Scientist: The target is a putative molybdopterin biosynthesis enzyme from Corynebacterium.

Target sequence: MSGTDQHNNAAQRKSADTTQRKIADSRDDTAHRKSAKIVVVSDRIAGGERENTIGQDAAAILQEAGFSVTDLLVVPEGAEPIRKELERGIADGVTLLLTCGGTGLGPRNLTPEETLKVISTRLETVETQVLVEGLKNTPKASMSRGVIGLTSREPGGTLVVNASSSSGGMRDCLKVILAVWPSISGWIR

Starting minibinder sequence: PVLSQEQLLKFIDYYDDDFDEPPTLEELEMLIRPQAEYLAAHPNDAEIREYYEKFKAQYEELKAR

Computed backbone of the complex, before any changes:
């Protein structure tokens, strides 16, 4: 159903800075309700040593599931690069913020630690479901330190999801997230 | 037991191009063995043979360091 979604002041939508979605937009409500940002965390990919295949594949999976992928980028390892992109994605109001990488035991693998700083509700059982899915394929799945949580349980919140640095880990993670997405999205949109 | 092609491909997907945790020599050996067993039973599977040769080359390169 389309409410009164047409803002007479559409040119000033961003500058309104009320962060309030106006009722009146019926055509592309899906893009606002299913927006995604993907951040790949890897010194090797950021330095050009490898192509960003995992990020491209994750984007394709999310697009096929109906997400509008509004941002796809690579950052180096370390706390500050990932923190900046987490904060930007949250400020931009994306509904899903997927990270890939930075979840191993290396000293600059700090994606989970930075994610814990921006979420208010951690979804440990969803993390466990990702682990269970991965363990069907390899005991290496138990090495993941990925965090999954919400920045808020209210409209405007973002689901932040740490996938591992392997394609299989990313695919299993997204399989779980997409299965539970309908149960989560109603709270944050 | 010999894994199916589907099981092998899912297994491979967790180790191929893992950029945080590249495989160790032991992990590469663990990956290579079931592919070799599969190929003995399915000698014409070009997709698995391509992965098998890739992991073998990676193993030999790492071993030589």
């Amino acid at each position: 159903m389309s409410g009164t979604d047409q803002h007479n002041n559409a040119a000033q939508r961003k500058s309104a800075d009320t962060t309030q979605r106006k009722i009146a937009d019926s055509r592309d409500d899906t893009a606002h309700r299913k927006s995604a940002k993907i951040v790949v965390v890897s010194d090797r990919i950021a330095g050009g040593e490898r192509e960003n295949t995992i990020g491209q594949d994750a984007a394709a999976i999310l697009q096929e599931a109906g997400f509008s992928v509004t941002d796809l980028l690579v950052v180096p390892e370390g706390a500050e690069p990932i923190r900046k992109e987490l904060e930007r994605g949250i400020a931009d109001g994306v509904t899903l913020l997927l990270t890939c990488g930075g979840t191993g035991l290396g000293p600059r693998n700090l994606t989970p630690e930075e994610t814990l700083k921006v979420i208010s509700t951690r979804l440990e059982t969803v993390e466990t479901q990702v682990l269970v899915e991965g363990l069907k394929n390899t005991p290496k799945a138990s090495m993941s330190r990925g965090v999954i949580g919400l920045t808020s349980r209210e409209p405007g919140g973002t689901l932040v999801v740490n996938a591992s640095s392997s394609s299989g880990g990313m695919r299993d993670c997204l399989k779980v997230i997409l299965a539970v997405w309908p149960s989560i999205s109603g709270w944050i949109r | 037991p010999v894994l199916s092609q589907e099981q092998l491909l899912k297994f491979i997907d967790y180790y191929d191009d893992d950029f945080d945790e590249p495989p160790t020599l032991e992990e590469l050996e663990m990956l290579i063995r079931p592919q070799a067993e599969y190929l003995a039973a399915h000698p014409n599977d070009a997709e698995i043979r391509e992965y098998y040769e890739k992991f073998k080359a990676q193993y030999e390169e790492l071993k030589a360091r």

Colleague: However plausible, the structures and binding effects here are all computed, not measured.

Scientist: What happens if the binder takes D to A at position 13, D to I at position 18 and D to E at position 20?

Colleague: Predicted affinity decreases sharply, and the variant cannot be placed reliably. Originally, D13 in the binder's first helix forms a salt bridge with target R171. In the following loop, D18 pairs with target K140, while D20 hydrogen bonds to the target backbone at G102 and T103. Disturbing this polar network may be costly, but no single change is isolated.

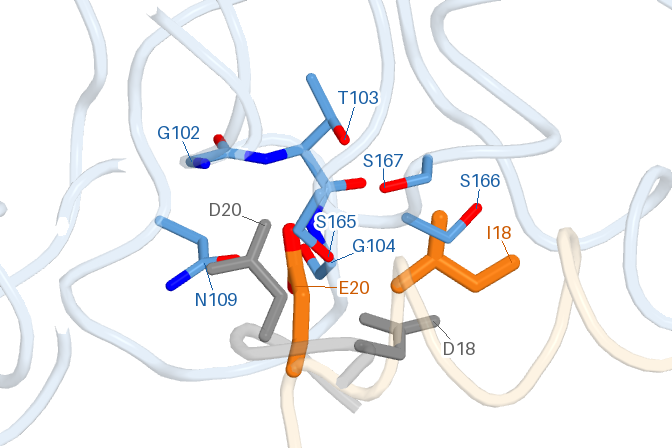
D to E at position 20 and D to I at position 18, overlaid on the earlier pose, with old side chains gray, new ones orange and target residues, including G102, T103 and S165, blue. Only one of the repeated predictions is pictured each time, with dashes for its possible hydrogen bonds; a bond that most other predictions lack is treated as absent in the text.

Scientist: And E to N at position 21, in that loop?

Colleague: Predicted binding is greatly improved, and this becomes the working design. Binder E21 hydrogen bonds to the backbone of target L105; asparagine gives that up but keeps its own backbone bond to target K140. A smaller, neutral amide may suit this already acidic loop, though the contacts alone don't explain the gain.

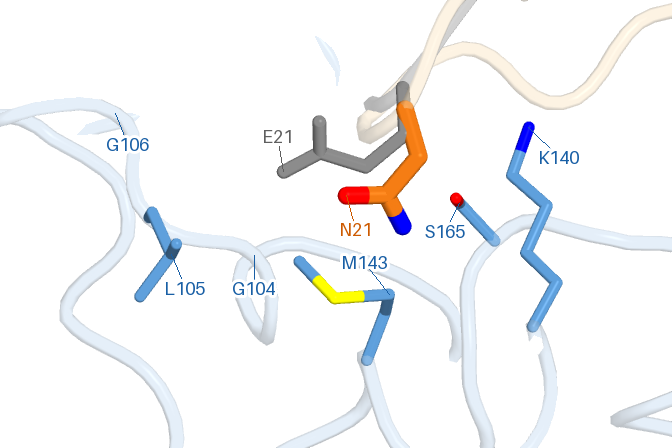
E to N at position 21, near target L105, K140 and S165.

Scientist: What about P to L at position 23, further along the loop?

Colleague: It underperforms badly in silico, so proline stays. Binder P23 only grazes target K140, and leucine finds no lasting contact. Meanwhile binder N21 loses its backbone bond to K140, and binder Y15 stops resting against target T138. Proline restricts the backbone, so it probably helps shape the loop.

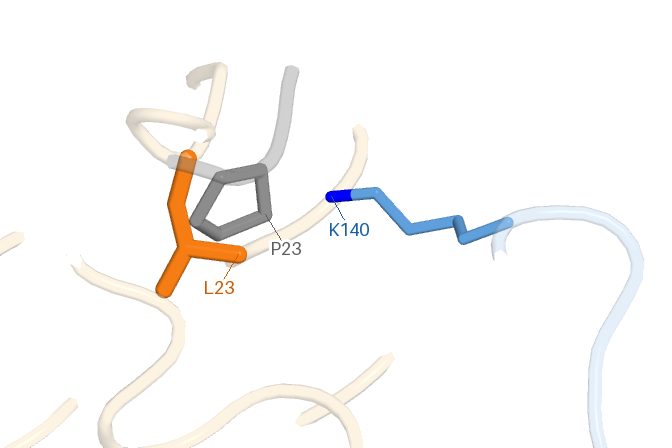
P to L at position 23, with target K140.

Scientist: Suppose we combine D to L at position 13, Y to L at position 15 and F to Q at position 19.

Colleague: The predicted effect is strongly negative, and none is kept. In the first helix, Y15 hydrogen bonds to target T138 and lies against K140; leucine does neither. In the loop, binder F19 nestles against target I45 and I54, whereas glutamine leaves them, touching R44 and hydrogen bonding to S42. Binder L13 also lacks the salt bridge to target R171. Lost hydrophobic packing may contribute, but the changes can't be separated.

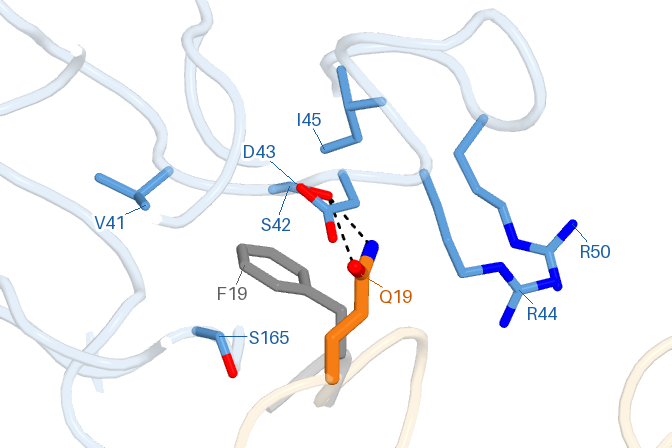
F to Q at position 19, near target S42, R44 and I45.

Scientist: How does E to Q at position 27, in the second helix, fare?

Colleague: Predicted binding is essentially unchanged, so the working design keeps glutamate. Binder E27 forms a salt bridge with target K140, which glutamine merely brushes. That charge pair seems dispensable, as does the packing of binder Y15 against target T138, also lost here.

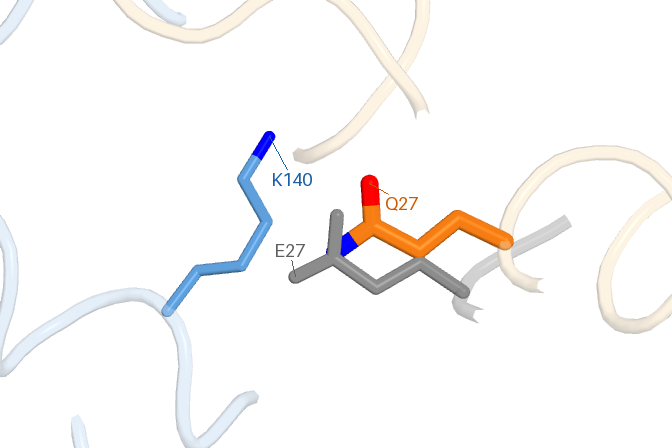
E to Q at position 27, with target K140.

Scientist: What of D to H at position 13, Y to E at position 15 and D to H at position 18?

Colleague: Together they are expected to reduce affinity severely, leaving no dependable binding mode, and are dropped. The histidines remove the acids that pair with target R171 and K140, and glutamate removes the ring lying against target T138 and K140. Any of these losses could matter.

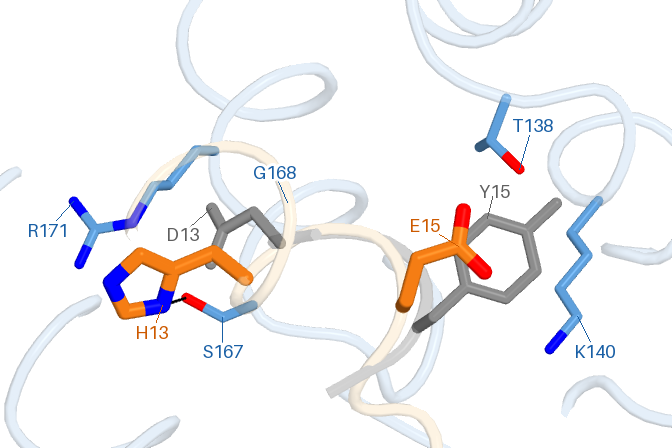
D to H at position 13 and Y to E at position 15, near target T138, K140 and R171.

Scientist: Now take F to T at position 11, Y to K at position 14 and P to Q at position 23.

Colleague: This variant greatly underperforms in silico, with no trustworthy pose, and is set aside. In the binder's first helix, F11 leans on target T138, while Y14 covers target G168 and G169 and hydrogen bonds to D172. Glycines let a flat ring approach the backbone closely, a fit lysine probably can't copy. Losing the loop proline may add to the cost.

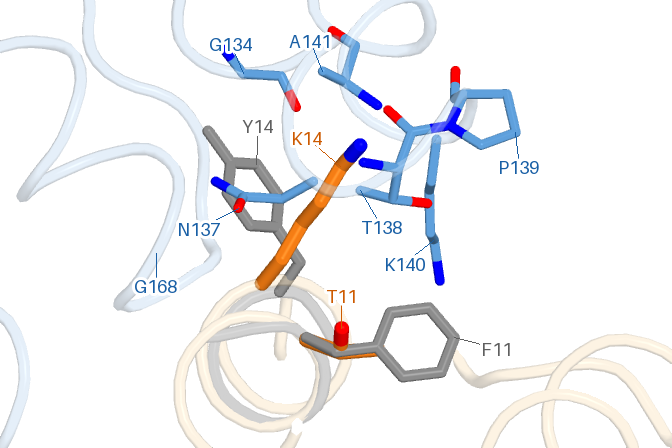
Y to K at position 14 and F to T at position 11, overlaid on the earlier pose near target N137, T138 and G168.

Scientist: And Y to Q at position 14, D to E at position 18 and N to T at position 21?

Colleague: Predicted binding is much reduced and the placement uncertain, so none carries forward. The binder again loses its Y14 ring. Glutamate keeps the charge of D18 but may be too long for its hydrogen bond to target S165, and branched threonine could disturb the backbone bond to target K140. Their separate effects are unknown.

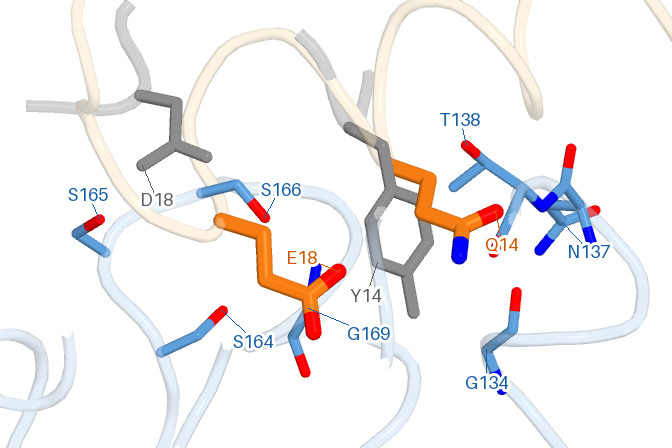
Y to Q at position 14 and D to E at position 18, overlaid on the earlier pose near target T138, S165 and G169.

Scientist: What does K to R at position 10, in the first helix, do?

Colleague: The predicted effect is about neutral, and lysine stays. Binder K10 scarcely reaches target N137, while arginine settles against it and forms a salt bridge with target D172. The cost of desolvating and ordering a long, charged side chain may cancel the benefit.

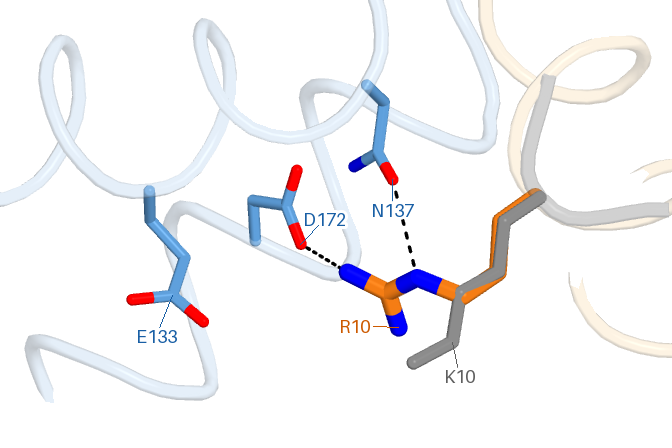
K to R at position 10, near target E133, N137 and D172.

Scientist: How about P to Y at position 22, in the loop?

Colleague: Predicted affinity decreases steeply, so this proline stays too. Binder P22 has only glancing contact with target K140, yet the variant has no reliable pose. Perhaps the loop needs proline's rigidity, or has no room for tyrosine.

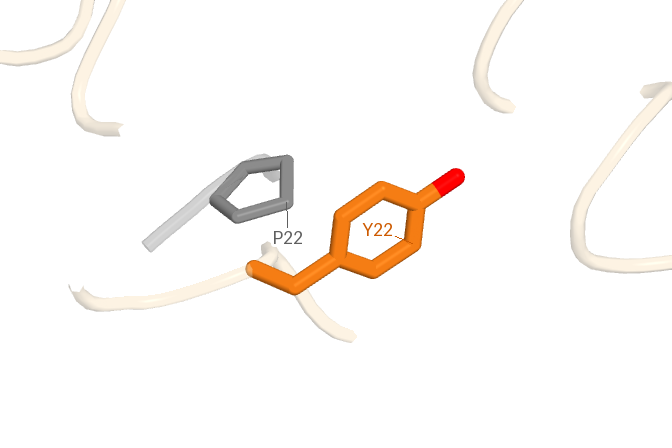
P to Y at position 22, with no target residue near enough to draw.

Scientist: Consider D to N at position 13, Y to D at position 14 and D to L at position 18.

Colleague: The predicted effect is heavily negative, with no convincing placement, and the working design stands. The acids facing target R171 and K140 are gone. Aspartate at position 14 also replaces a ring with a negative charge near target D172, which might repel it. The blame can't be apportioned.

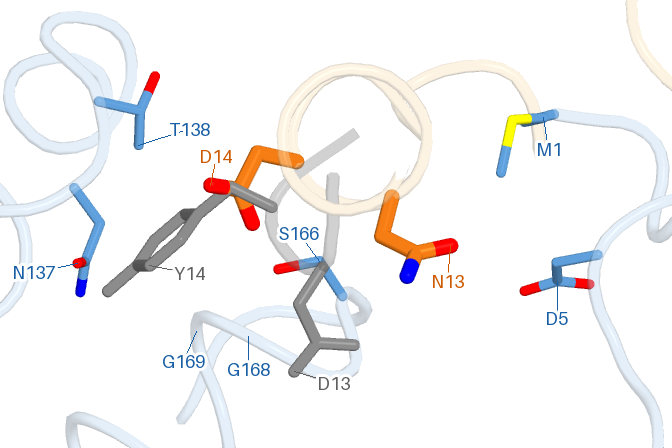
Y to D at position 14 and D to N at position 13, with target residues including N137, T138 and G168.

Scientist: What follows from E to F at position 27?

Colleague: It is expected to reduce affinity greatly and isn't kept. The salt bridge to target K140 gives way to a faint touch, but glutamine loses that bridge harmlessly. Here binder N21 also loses its backbone bond to K140, as it does with leucine at position 23, suggesting that the bulky ring unsettles the loop.

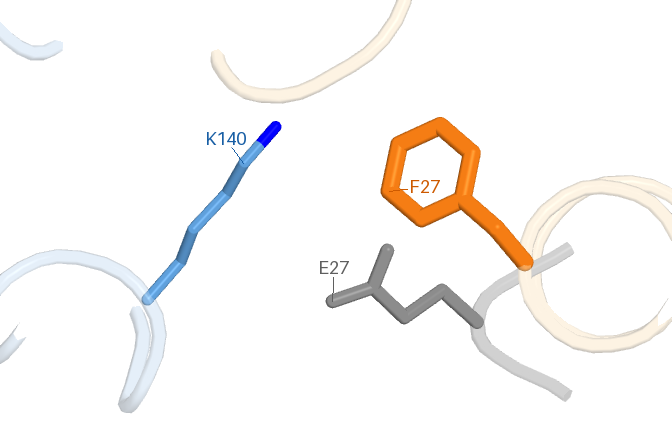
E to F at position 27, with target K140.

Scientist: And F to Y at position 19?

Colleague: Predicted binding is reduced, so tyrosine isn't adopted. It hydrogen bonds to the backbone of target V41, but gives up phenylalanine's contact with target I45, I54 and G101. Accommodating the hydroxyl may shift the ring out of its hydrophobic seat.

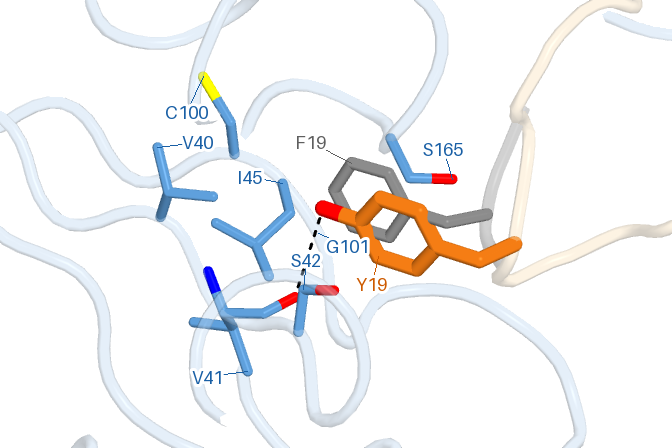
F to Y at position 19, near target V41, S42 and I45.

Scientist: What about D to A at position 13, F to L at position 19 and R to Q at position 65?

Colleague: This variant outperforms the working design in silico and replaces it. Binder L19 retains contact with target I54 and G101, trades S42 and I45 for C100, and makes a backbone-to-backbone hydrogen bond with S165. Binder A13 loses the bridge to target R171 but bonds through its backbone to S167 and G168. Position 65, the binder's end, has no persistent contact either way. Binder D20 also gains a hydrogen bond to target T103 and is no longer near the like charge of target E77. Leucine may seat the loop better, but no change can be credited alone.

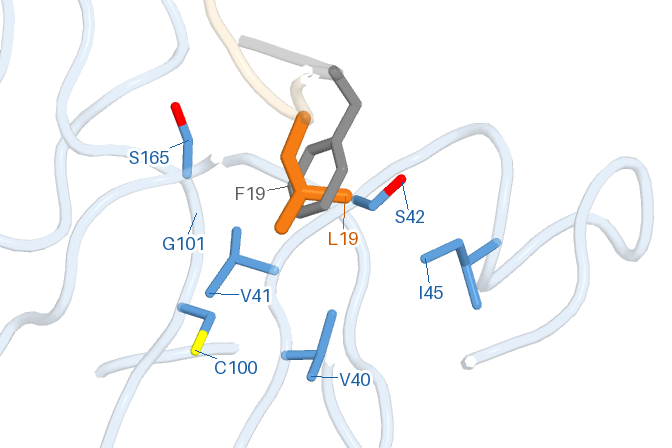
F to L at position 19, near target C100, G101 and S165.

Scientist: From there, what does Y to T at position 14 do?

Colleague: Predicted affinity decreases drastically, and no credible pose remains, so tyrosine stays. Binder Y14 hydrogen bonds to target N137 and D172 while lying across T138, G168 and G169. Threonine has a hydroxyl too, but apparently lacks the necessary reach and flat surface.

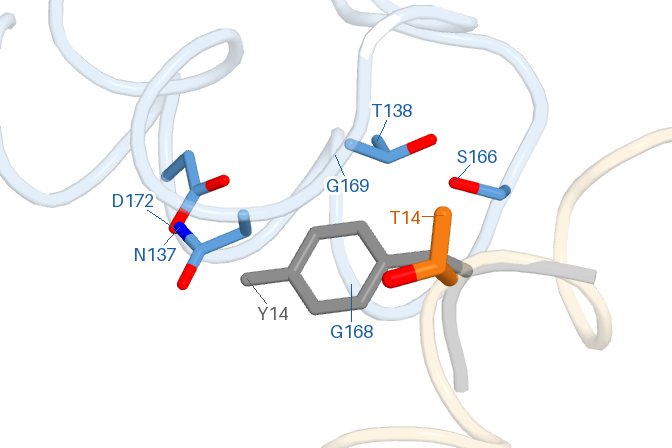
Y to T at position 14, overlaid on the earlier pose near target N137, G168 and D172.

Scientist: How do N to V at position 21, P to L at position 23 and E to K at position 61 fare together?

Colleague: They underperform by a wide margin in silico, without a settled pose, and are discarded. Binder N21 now lies against target K140 and hydrogen bonds to S165, and valine's side chain can't form hydrogen bonds. The proline change is already costly alone in an earlier variant, so valine's share is unclear. Binder E61, in the third helix, has no stable target contact to lose.

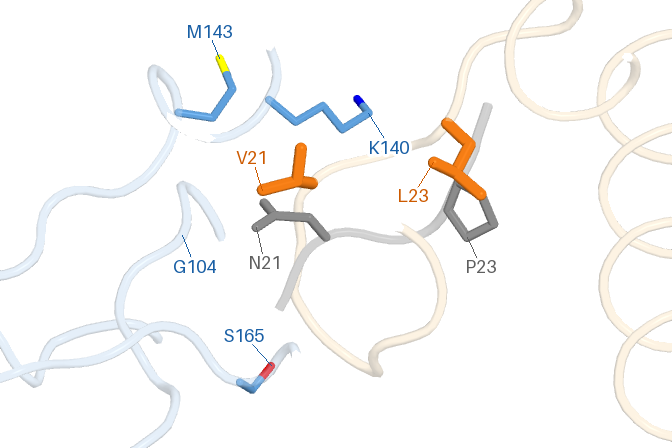
N to V at position 21 and P to L at position 23, near target K140, M143 and S165.

Scientist: And L to Y at position 19, A to S at position 41 and H to F at position 42?

Colleague: Predicted binding is sharply reduced, so none is retained. Tyrosine hydrogen bonds to the target backbone at V41 and C100 but loses leucine's contact with I54, and binder Y14 lets go of target N137. Binder positions 41 and 42, in the second helix and the next loop, make no lasting target contact before or after. Tyrosine is the likeliest cause, given its earlier showing, though it isn't isolated here.

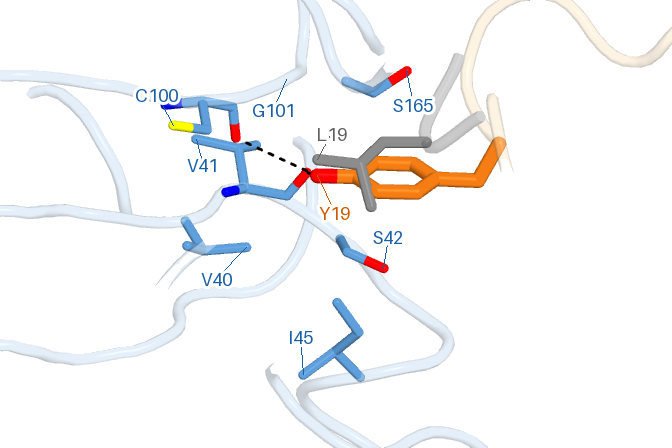
L to Y at position 19, near target V41, I45 and C100.

Scientist: What happens with D to T at position 18?

Colleague: The predicted effect is strongly negative, the binding mode becomes uncertain, and aspartate stays. Binder D18 hydrogen bonds to target S165 and fits against S165 and S166. Neutral, branched threonine probably can't reproduce the way a short carboxylate meets those serines.

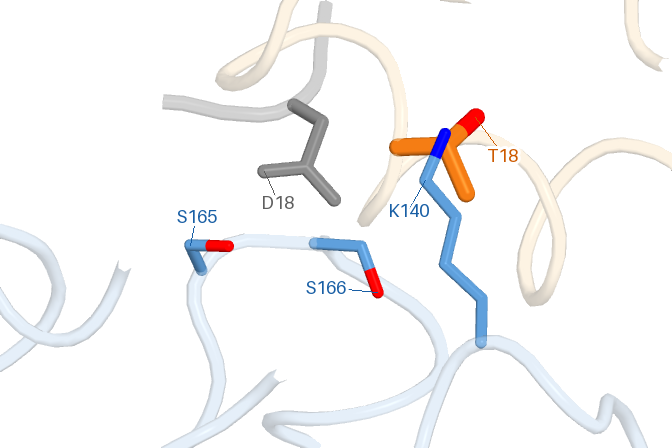
D to T at position 18, overlaid on the earlier pose near target K140, S165 and S166.

Scientist: Which design comes out best overall?

Colleague: The one with D to A at position 13, F to L at position 19, E to N at position 21 and R to Q at position 65. It far outperforms the start in silico, with a confidently predicted interface.

Its sequence: PVLSQEQLLKFIAYYDDDLDNPPTLEELEMLIRPQAEYLAAHPNDAEIREYYEKFKAQYEELKAQ

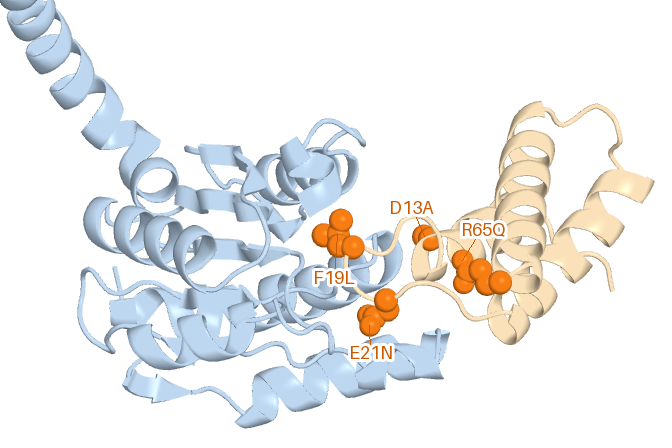
The whole final complex, with the target pale blue, the binder pale orange and side chains that differ from the start as orange spheres.

Scientist: So what does this target want from a binder?

Colleague: The predictions favor an interface carried by the end of the first helix and the following loop. They favor tyrosine at position 14, covering target G168 and G169 and reaching D172, and aspartate at 18, against target S165. Position 19 suits a nonpolar side chain that reaches target I54, leucine in the best design, and position 21 prefers asparagine to glutamate. Prolines at 22 and 23 probably hold the loop's shape.

Binder Y15 against target K140, binder D17 paired with target R50, and binder D20 bonded to the target backbone from G102 to G104 also contribute contacts, though none is varied alone. Salt bridges from positions 10, 13 and 27 appear optional. The predictions argue against replacing the Y14 ring, D18 or either loop proline, against phenylalanine at 27, and against polar groups at 19, even when they add hydrogen bonds.